The binder covers a mostly helical surface on a monooxygenase from Sneathiella chungangensis, where a stretch carrying acidic side chains lies beside another that mixes basic and hydrophobic ones.

Target sequence: MQPTLALFSFPYAGPWRKEMTNSHIDLAQDIAKEEGILWKLWLENEEEQTAGGVYLFEDSQSADQYCDKHKQRMLAMGYRDIEIRTFSINVSLSRITNADPEMLKRITPVFA

Starting binder, a nanobody: EVQLVESGGGLVQAGGSLRLSCVASGIPLGDDLMAWYRQPPGNERDWVATIFGKTIRLADSVKGRFTVSRDNAKNTLYLQMNSLEPEDTATYYCWDFDHQIWGQGTLVTVSS

Predicted starting complex, target first:
Amino acid sequence: MQPTLALFSFPYAGPWRKEMTNSHIDLAQDIAKEEGILWKLWLENEEEQTAGGVYLFEDSQSADQYCDKHKQRMLAMGYRDIEIRTFSINVSLSRITNADPEMLKRITPVFA
Amino acid sequence: EVQLVESGGGLVQAGGSLRLSCVASGIPLGDDLMAWYRQPPGNERDWVATIFGKTIRLADSVKGRFTVSRDNAKNTLYLQMNSLEPEDTATYYCWDFDHQIWGQGTLVTVSS
């Protein structure tokens, strides 16, 4: 399985920080139940009126299935202009740059 | 046997109010992501409002005039429409994202 990272970015007019948290708790709880997602970082940039997410998936199939579902859900919640990019993770280089051990334990190859 | 049925549409003068109902049968609404869409005559279906758990989002064009609510005891989704304008004339549909089902629609006509 090849761990896959997805980046979401979209225009977002608020609310920010604590109020963003309060208005998205139900969505966050639903995302936490999604099989195949290892974790998600929630992103905000008030200056540029942009929000987003970084998702780590077990593999590219999980990423493709969820990204399609989540995009449709976001459109149904009224978000627009949603940009999505997916990447395979270079585990060897990421370790050299001290990537989070908990994140890498889930995507680290088994050593012989 | 699973269906959503909208009701409460009709003819109303500009400035008036209507309350639409969407009754689900064969499924519990629960915390499903539910949305109201509308299709003006000769146009495509536009997003109006969404409820997901306790989270509510409204399209900018209806913000401050429409509200959405859910009564799980009656298995019903509501759309309260106030200060209606002629451009609100459309067939209104409810939609359940989690079960991927649409209602058949209820017509709202707002006369000037």

Numbering runs sequentially along each chain, without an antibody scheme. All structures and outcomes here come from computation, with nothing measured in a laboratory.

Initially, the binder's CDR2 loop reaches from the target's Asp26 to Met77, CDR1 meets Arg73 and Met77, and CDR3 lies along Lys69 to Ala76. Mutations are always in the binder, and each variant is compared with its parent, the best design so far.

## Variant 1

Is predicted binding weaker or stronger with Thr50 to Val and Phe97 to Leu? Much weaker. In the parent, CDR2's Thr50 hydrogen-bonds to the target's Ala76 backbone, and CDR3's Phe97 rests against its Lys69, Gln72 and Arg73. Valine lacks the hydroxyl and leucine the flat ring. Either loss could explain why no reliable complex emerges.

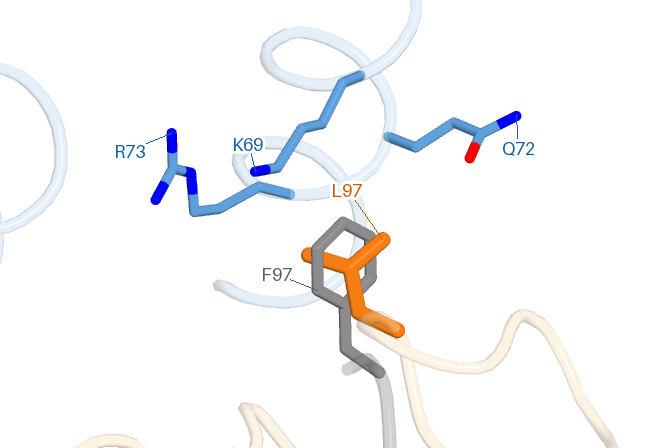
Phe97 to Leu near Lys69, Gln72 and Arg73, with the old side chain gray, the new one orange and target residues blue. These views use one predicted model apiece and draw its polar contacts as dashes; only those that persist from model to model count as bonds in the text.

## Variant 2

Are Thr55 to Asn and Phe97 to Tyr bad news for binding? Yes, predicted binding falls sharply. CDR2's Thr55 holds the target's Asp26 through both backbone and side chain. Asparagine's longer reach may spoil that geometry, though the added hydroxyl at 97 could also contribute. The variant's own contacts cannot be established.

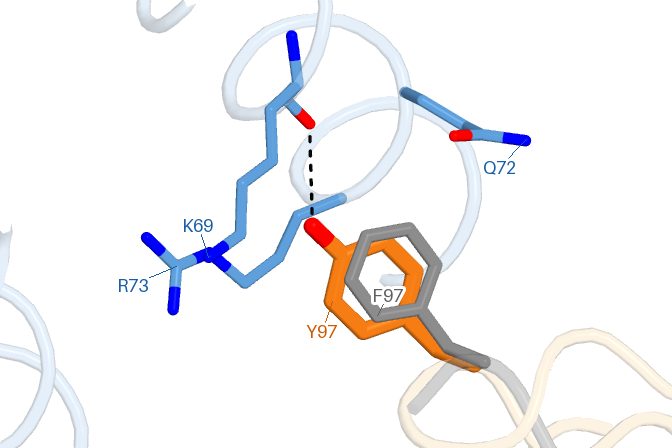
Phe97 to Tyr beside the target's Lys69, Gln72 and Arg73.

## Variant 3

Do Ala35 to Gln and Thr55 to Gln help or hurt? They hurt predicted binding badly, leaving the binder's placement uncertain. CDR1's Ala35 only grazes the target's Ala76, so glutamine may crowd it. At 55, glutamine may overshoot the target's Asp26.

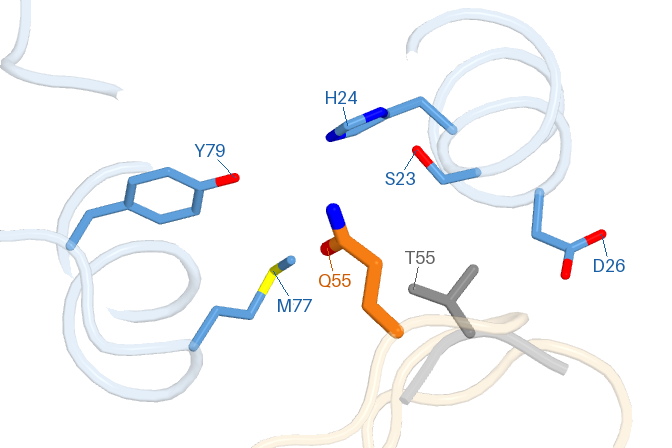
Thr55 to Gln near the target's Ser23, Asp26 and Met77.

## Variant 4

Weaker or stronger: the binder with Phe52 to Asn, Thr55 to Lys, Trp95 to Leu and Phe97 to Asp? Far weaker in the prediction, with no dependable docking. CDR2's Phe52 covers the target's Leu27, Asp30 and Met77, while CDR3's Trp95 touches Ala76. Stripping away these rings and Phe97 probably costs much hydrophobic packing, and the hydroxyl at 55 goes too.

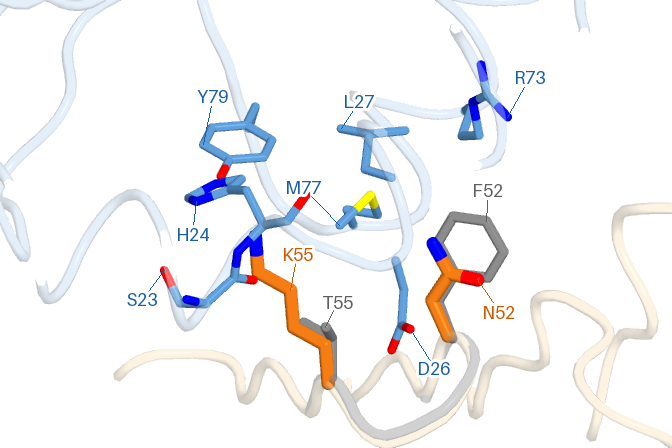
Phe52 to Asn and Thr55 to Lys, overlaid on the parent's pose near the target's Asp26, Leu27 and Met77.

## Variant 5

Does binding suffer with Gly53 to Lys and Thr55 to Ser? No, the prediction is about level, and the parent stays. Ser55 preserves threonine's hydrogen bonds to the target's Asp26, suggesting that a short hydroxyl is what counts. In CDR2, Lys53 leans on Asp26, which glycine only brushed, but it approaches the target's like-charged Lys33, perhaps cancelling any gain.

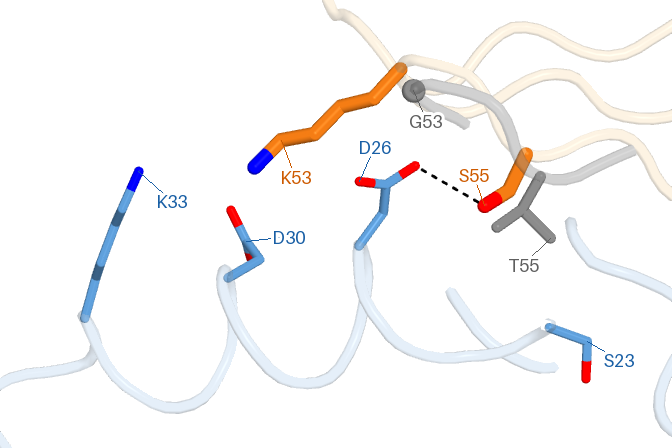
Thr55 to Ser and Gly53 to Lys near the target's Asp26, Asp30 and Lys33.

## Variant 6

Do Leu33 to Ile and Arg57 to Leu help or hurt? They hurt greatly, and no convincing complex is predicted. CDR1's Leu33 nestles against the target's Arg73 and Met77, a fit that isoleucine's earlier branch may disturb. CDR2's Arg57 lies against the target's Met77 and Tyr79 and hydrogen-bonds to the Met77 backbone, which leucine's side chain cannot do.

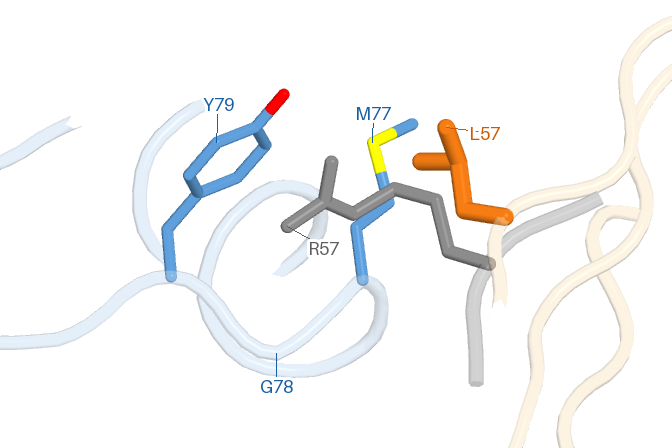
Arg57 to Leu beside the target's Met77, Gly78 and Tyr79.

## Variant 7

Is the binder with Leu33 to His and Arg57 to Ser expected to be weaker or stronger? Much weaker, with its position unresolved. Both original residues shelter the target's Met77. Histidine is more polar than leucine and serine far shorter than arginine, so the methionine plausibly loses cover.

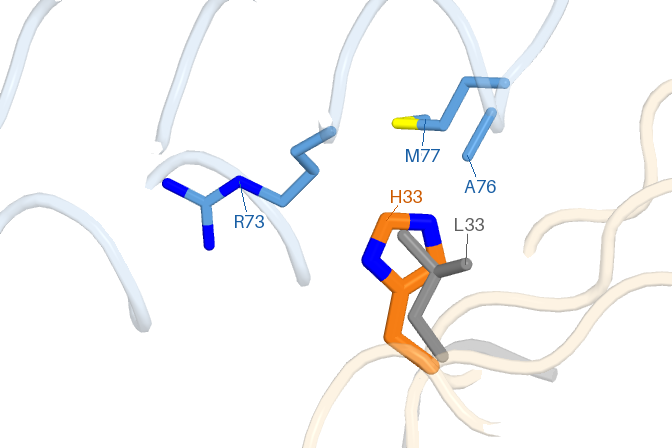
Leu33 to His, overlaid on the parent's pose near the target's Arg73, Ala76 and Met77.

## Variant 8

Are Ala35 to Leu, Thr50 to Ser, Phe52 to Trp and Arg57 to Phe bad news? Yes, predicted binding drops steeply, and no trustworthy arrangement remains. All these positions border the target's Ala76 or Met77. Extra bulk at 35 and 52 may crowd that patch, while phenylalanine cannot supply Arg57's hydrogen bond.

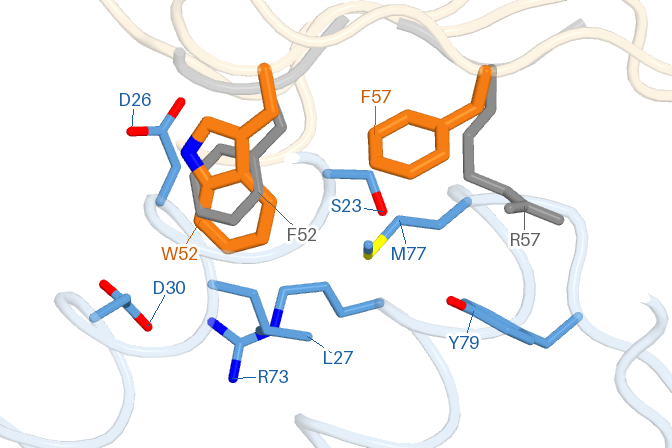
Phe52 to Trp and Arg57 to Phe near the target's Leu27, Met77 and Tyr79.

## Variant 9

Do Thr55 to Ile and Phe97 to Leu help or hurt? They hurt modelled binding severely, leaving no credible docking. Isoleucine keeps threonine's branching but offers the target's Asp26 no hydroxyl. Leu97 again accompanies a large loss, though never as the sole mutation.

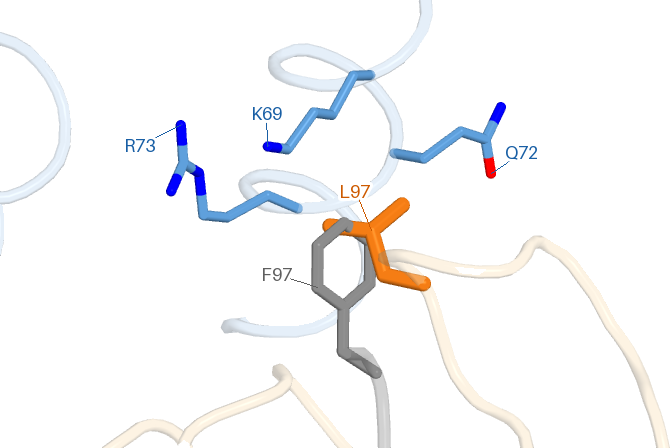
Phe97 to Leu against the target's Lys69, Gln72 and Arg73.

## Variant 10

Weaker or stronger: the binder with Leu33 to Ala and Gly53 to Ser? Far weaker by prediction, with no settled complex. Alanine is probably too short to fill leucine's place against the target's Arg73 and Met77. Position 53 has already accommodated lysine, making serine the less likely cause.

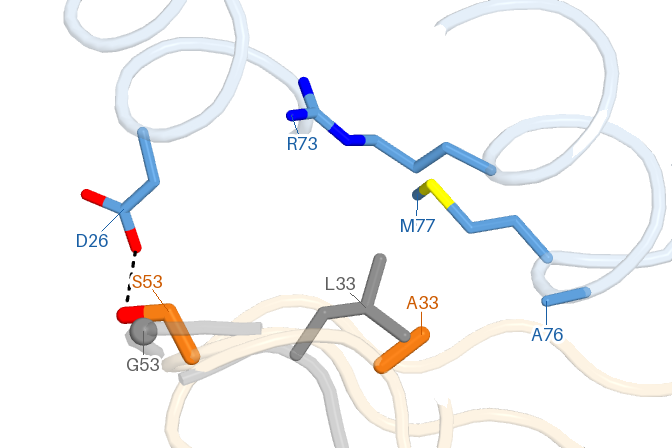
Leu33 to Ala and Gly53 to Ser near the target's Asp26, Arg73 and Met77.

## Variant 11

Does binding suffer with Leu33 to Asp and Arg57 to Met? Yes, heavily in the prediction, which cannot place the binder reliably. Aspartate might pair with the target's Arg73, but would put charge against hydrophobic Met77. Methionine at 57 keeps much of arginine's length without its hydrogen-bonding tip.

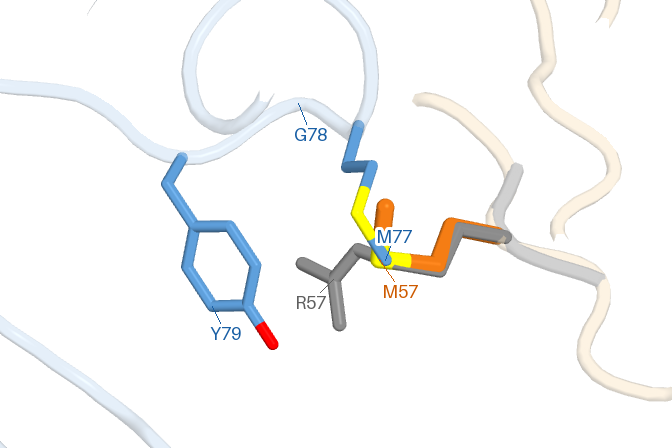
Arg57 to Met, overlaid on the parent's pose near the target's Met77 and Tyr79.

## Variant 12

Do Thr50 to Asp and Gly53 to Asp help or hurt? They greatly hurt predicted binding, and the docking becomes uncertain. A charged aspartate cannot donate threonine's hydrogen bond to the target's Ala76 backbone, and Asp53 would probably repel the target's Asp26.

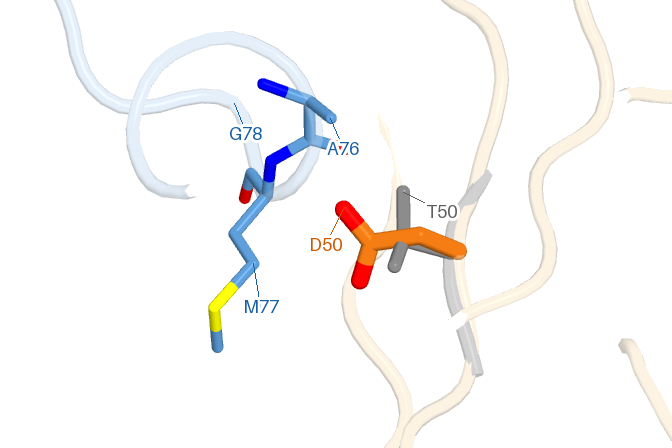
Thr50 to Asp, overlaid on the parent's pose near the target's Ala76, Met77 and Gly78.

## Variant 13

Is predicted binding weaker or stronger with Lys54 to His, Thr55 to Tyr, Arg57 to Trp and Phe97 to Glu? Much weaker, with no clear bound arrangement. CDR2's Lys54 bonds to the target's Asp26 through its backbone, which histidine could also do. Likelier causes are the bulky rings replacing hydrogen-bonding residues at 55 and 57, and the ring lost at 97.

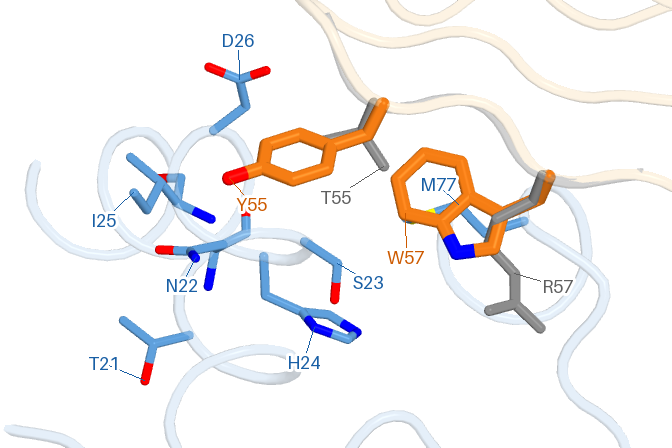
Arg57 to Trp and Thr55 to Tyr, overlaid on the parent's pose near the target's Ser23, Asp26 and Met77.

## Variant 14

Are Met34 to Leu and Lys54 to Arg bad news? No, predicted binding rises, and this variant becomes the parent. Arg54 keeps the backbone hydrogen bond to the target's Asp26 and adds a salt bridge with it, a plausible source of the gain. CDR1's position 34 makes no lasting target contact before or after, though an indirect effect remains possible.

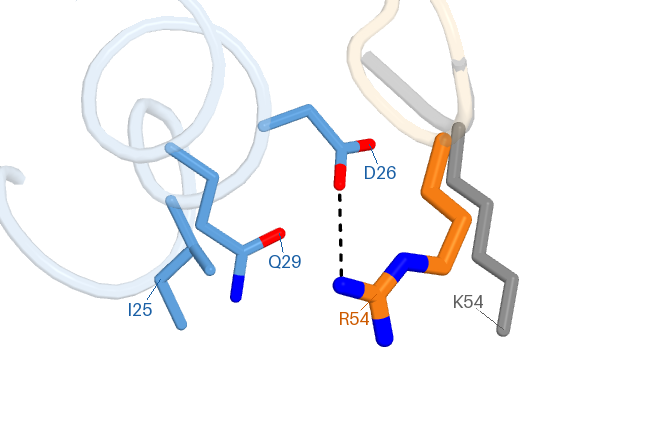
Lys54 to Arg near the target's Ile25, Asp26 and Gln29.

## Variant 15

Do Leu33 to Ile and Gly53 to Phe help or hurt? They hurt predicted binding badly, leaving no reliable complex. Leu33 now touches the target's Ala76 as well as Arg73 and Met77, and isoleucine may again fit poorly. A rigid ring at 53 could also crowd the target's Asp26.

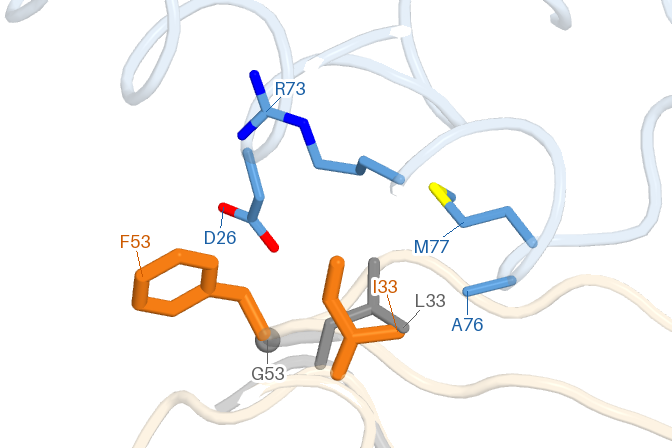
Leu33 to Ile and Gly53 to Phe near the target's Asp26, Arg73 and Met77.

## Variant 16

Weaker or stronger: the binder with Phe52 to Leu and Gly53 to Val? Stronger in the prediction, and both mutations carry forward. In this parent, Phe52 touches the target's Leu27 and Asp30; leucine also reaches Asp26 and Met77, while Val53 settles against Asp26.

The loop seems to reseat. The binder's Thr55 trades a hydrogen bond to the target's Ser23 for bonds to Asp26, while its Thr50 slips off Met77 and its Arg57 off Tyr79. Neither mutation can be credited alone.

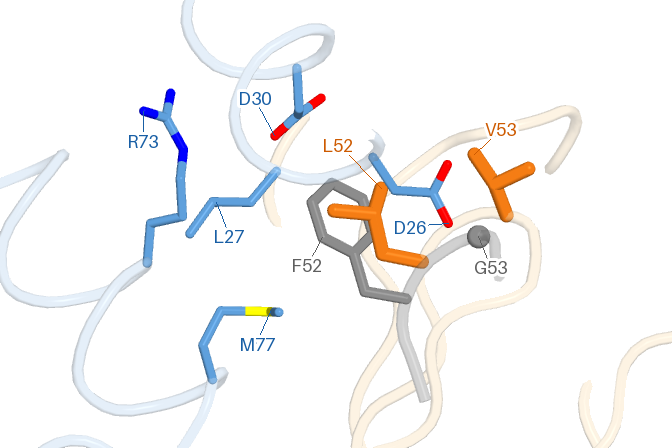
Phe52 to Leu and Gly53 to Val near the target's Asp26, Leu27, Asp30 and Met77.

## Variant 17

Does binding suffer with Leu33 to Asp, Arg57 to Val, Trp95 to Gln and Phe97 to Trp? Yes, predicted binding plunges, and the binder's position is unclear. Aspartate and valine probably undo the contacts around the target's Met77, and glutamine removes the ring now resting on its Gln72. These changes obscure whatever Trp97 does.

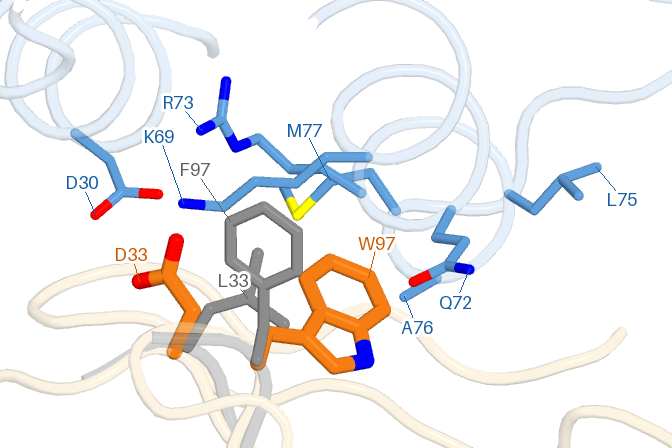
Phe97 to Trp and Leu33 to Asp, overlaid on the parent's pose near the target's Lys69, Arg73 and Met77.

## Variant 18

Do Leu33 to Phe, Arg57 to Tyr, Phe97 to Tyr and Asp98 to Leu help or hurt? They hurt predicted binding, though a complex still forms in the model. Phe33 adds contact with the target's Ala76, and Tyr97 hydrogen-bonds to its Glu34 and Arg73.

However, Tyr57 lacks arginine's bond to the target's Met77 backbone, and CDR3's Leu98 gives up a salt bridge to the target's Lys33. The binder's Arg54 and Thr55 also lose backbone bonds to Asp26. These losses apparently outweigh the gains.

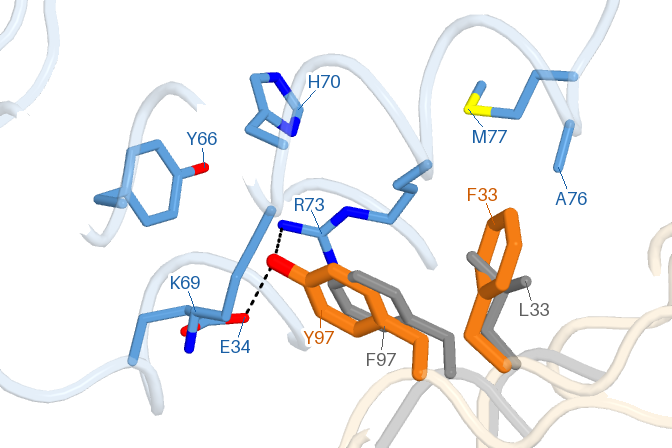
Phe97 to Tyr and Leu33 to Phe near the target's Glu34, Arg73 and Met77.

## Variant 19

Is predicted binding weaker or stronger with Asp32 to Asn, Val53 to Lys, Phe97 to Trp and Asp98 to Tyr? Stronger, and all are kept. Trp97 retains phenylalanine's packing on the target's Lys69 and Arg73, adds Gln72 and hydrogen-bonds to the Lys69 backbone. Tyr98 bonds to Lys69 through its own backbone, and the binder's Gln100 joins in there.

Replacing Asp98 sacrifices the salt bridge to the target's Lys33 but removes a like charge near its Asp30. Lys53 rests on the target's Asp26 as valine did, and CDR1's Asn32 just brushes the target's Lys33. The improved CDR3 fit is a likely, but unisolated, explanation.

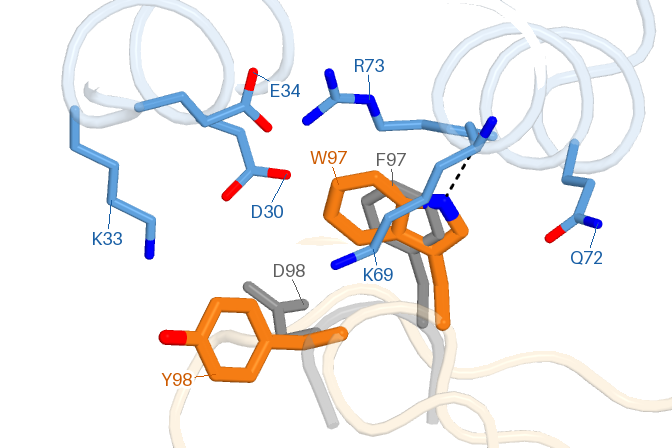
Phe97 to Trp and Asp98 to Tyr near the target's Lys33, Lys69, Gln72 and Arg73.

## What the target favors

Variant 19 is the best design overall, with a confidently modelled interface and predicted binding far stronger than at the start.

Final sequence: EVQLVESGGGLVQAGGSLRLSCVASGIPLGDNLLAWYRQPPGNERDWVATILKRTIRLADSVKGRFTVSRDNAKNTLYLQMNSLEPEDTATYYCWDWYHQIWGQGTLVTVSS

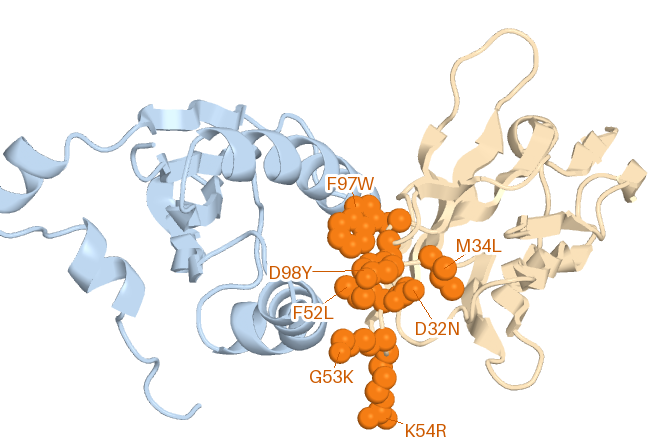
The final complex, with the target pale blue, the binder pale orange and side chains that differ from the start as orange spheres.

Because mutations came in groups, these preferences are inferences. Around the target's Ala76 and Met77, the predictions favor hydrophobic cover edged with hydrogen bonds to the backbone: leucine at binder positions 33 and 52, the framework's Trp47, Thr50 and Arg57.

At the target's Asp26, they favor a short hydroxyl at binder position 55, valine or lysine at 53, and arginine at 54, although its salt bridge is absent from the final model. Along the target's Lys69, Gln72 and Arg73, they favor large aromatics at binder positions 95 and 97, with Trp97 also donating a hydrogen bond.

The predictions argue against acidic residues at binder positions 33, 50, 53 and 97, extra bulk at 35 or 55, and replacing Leu33 or Arg57.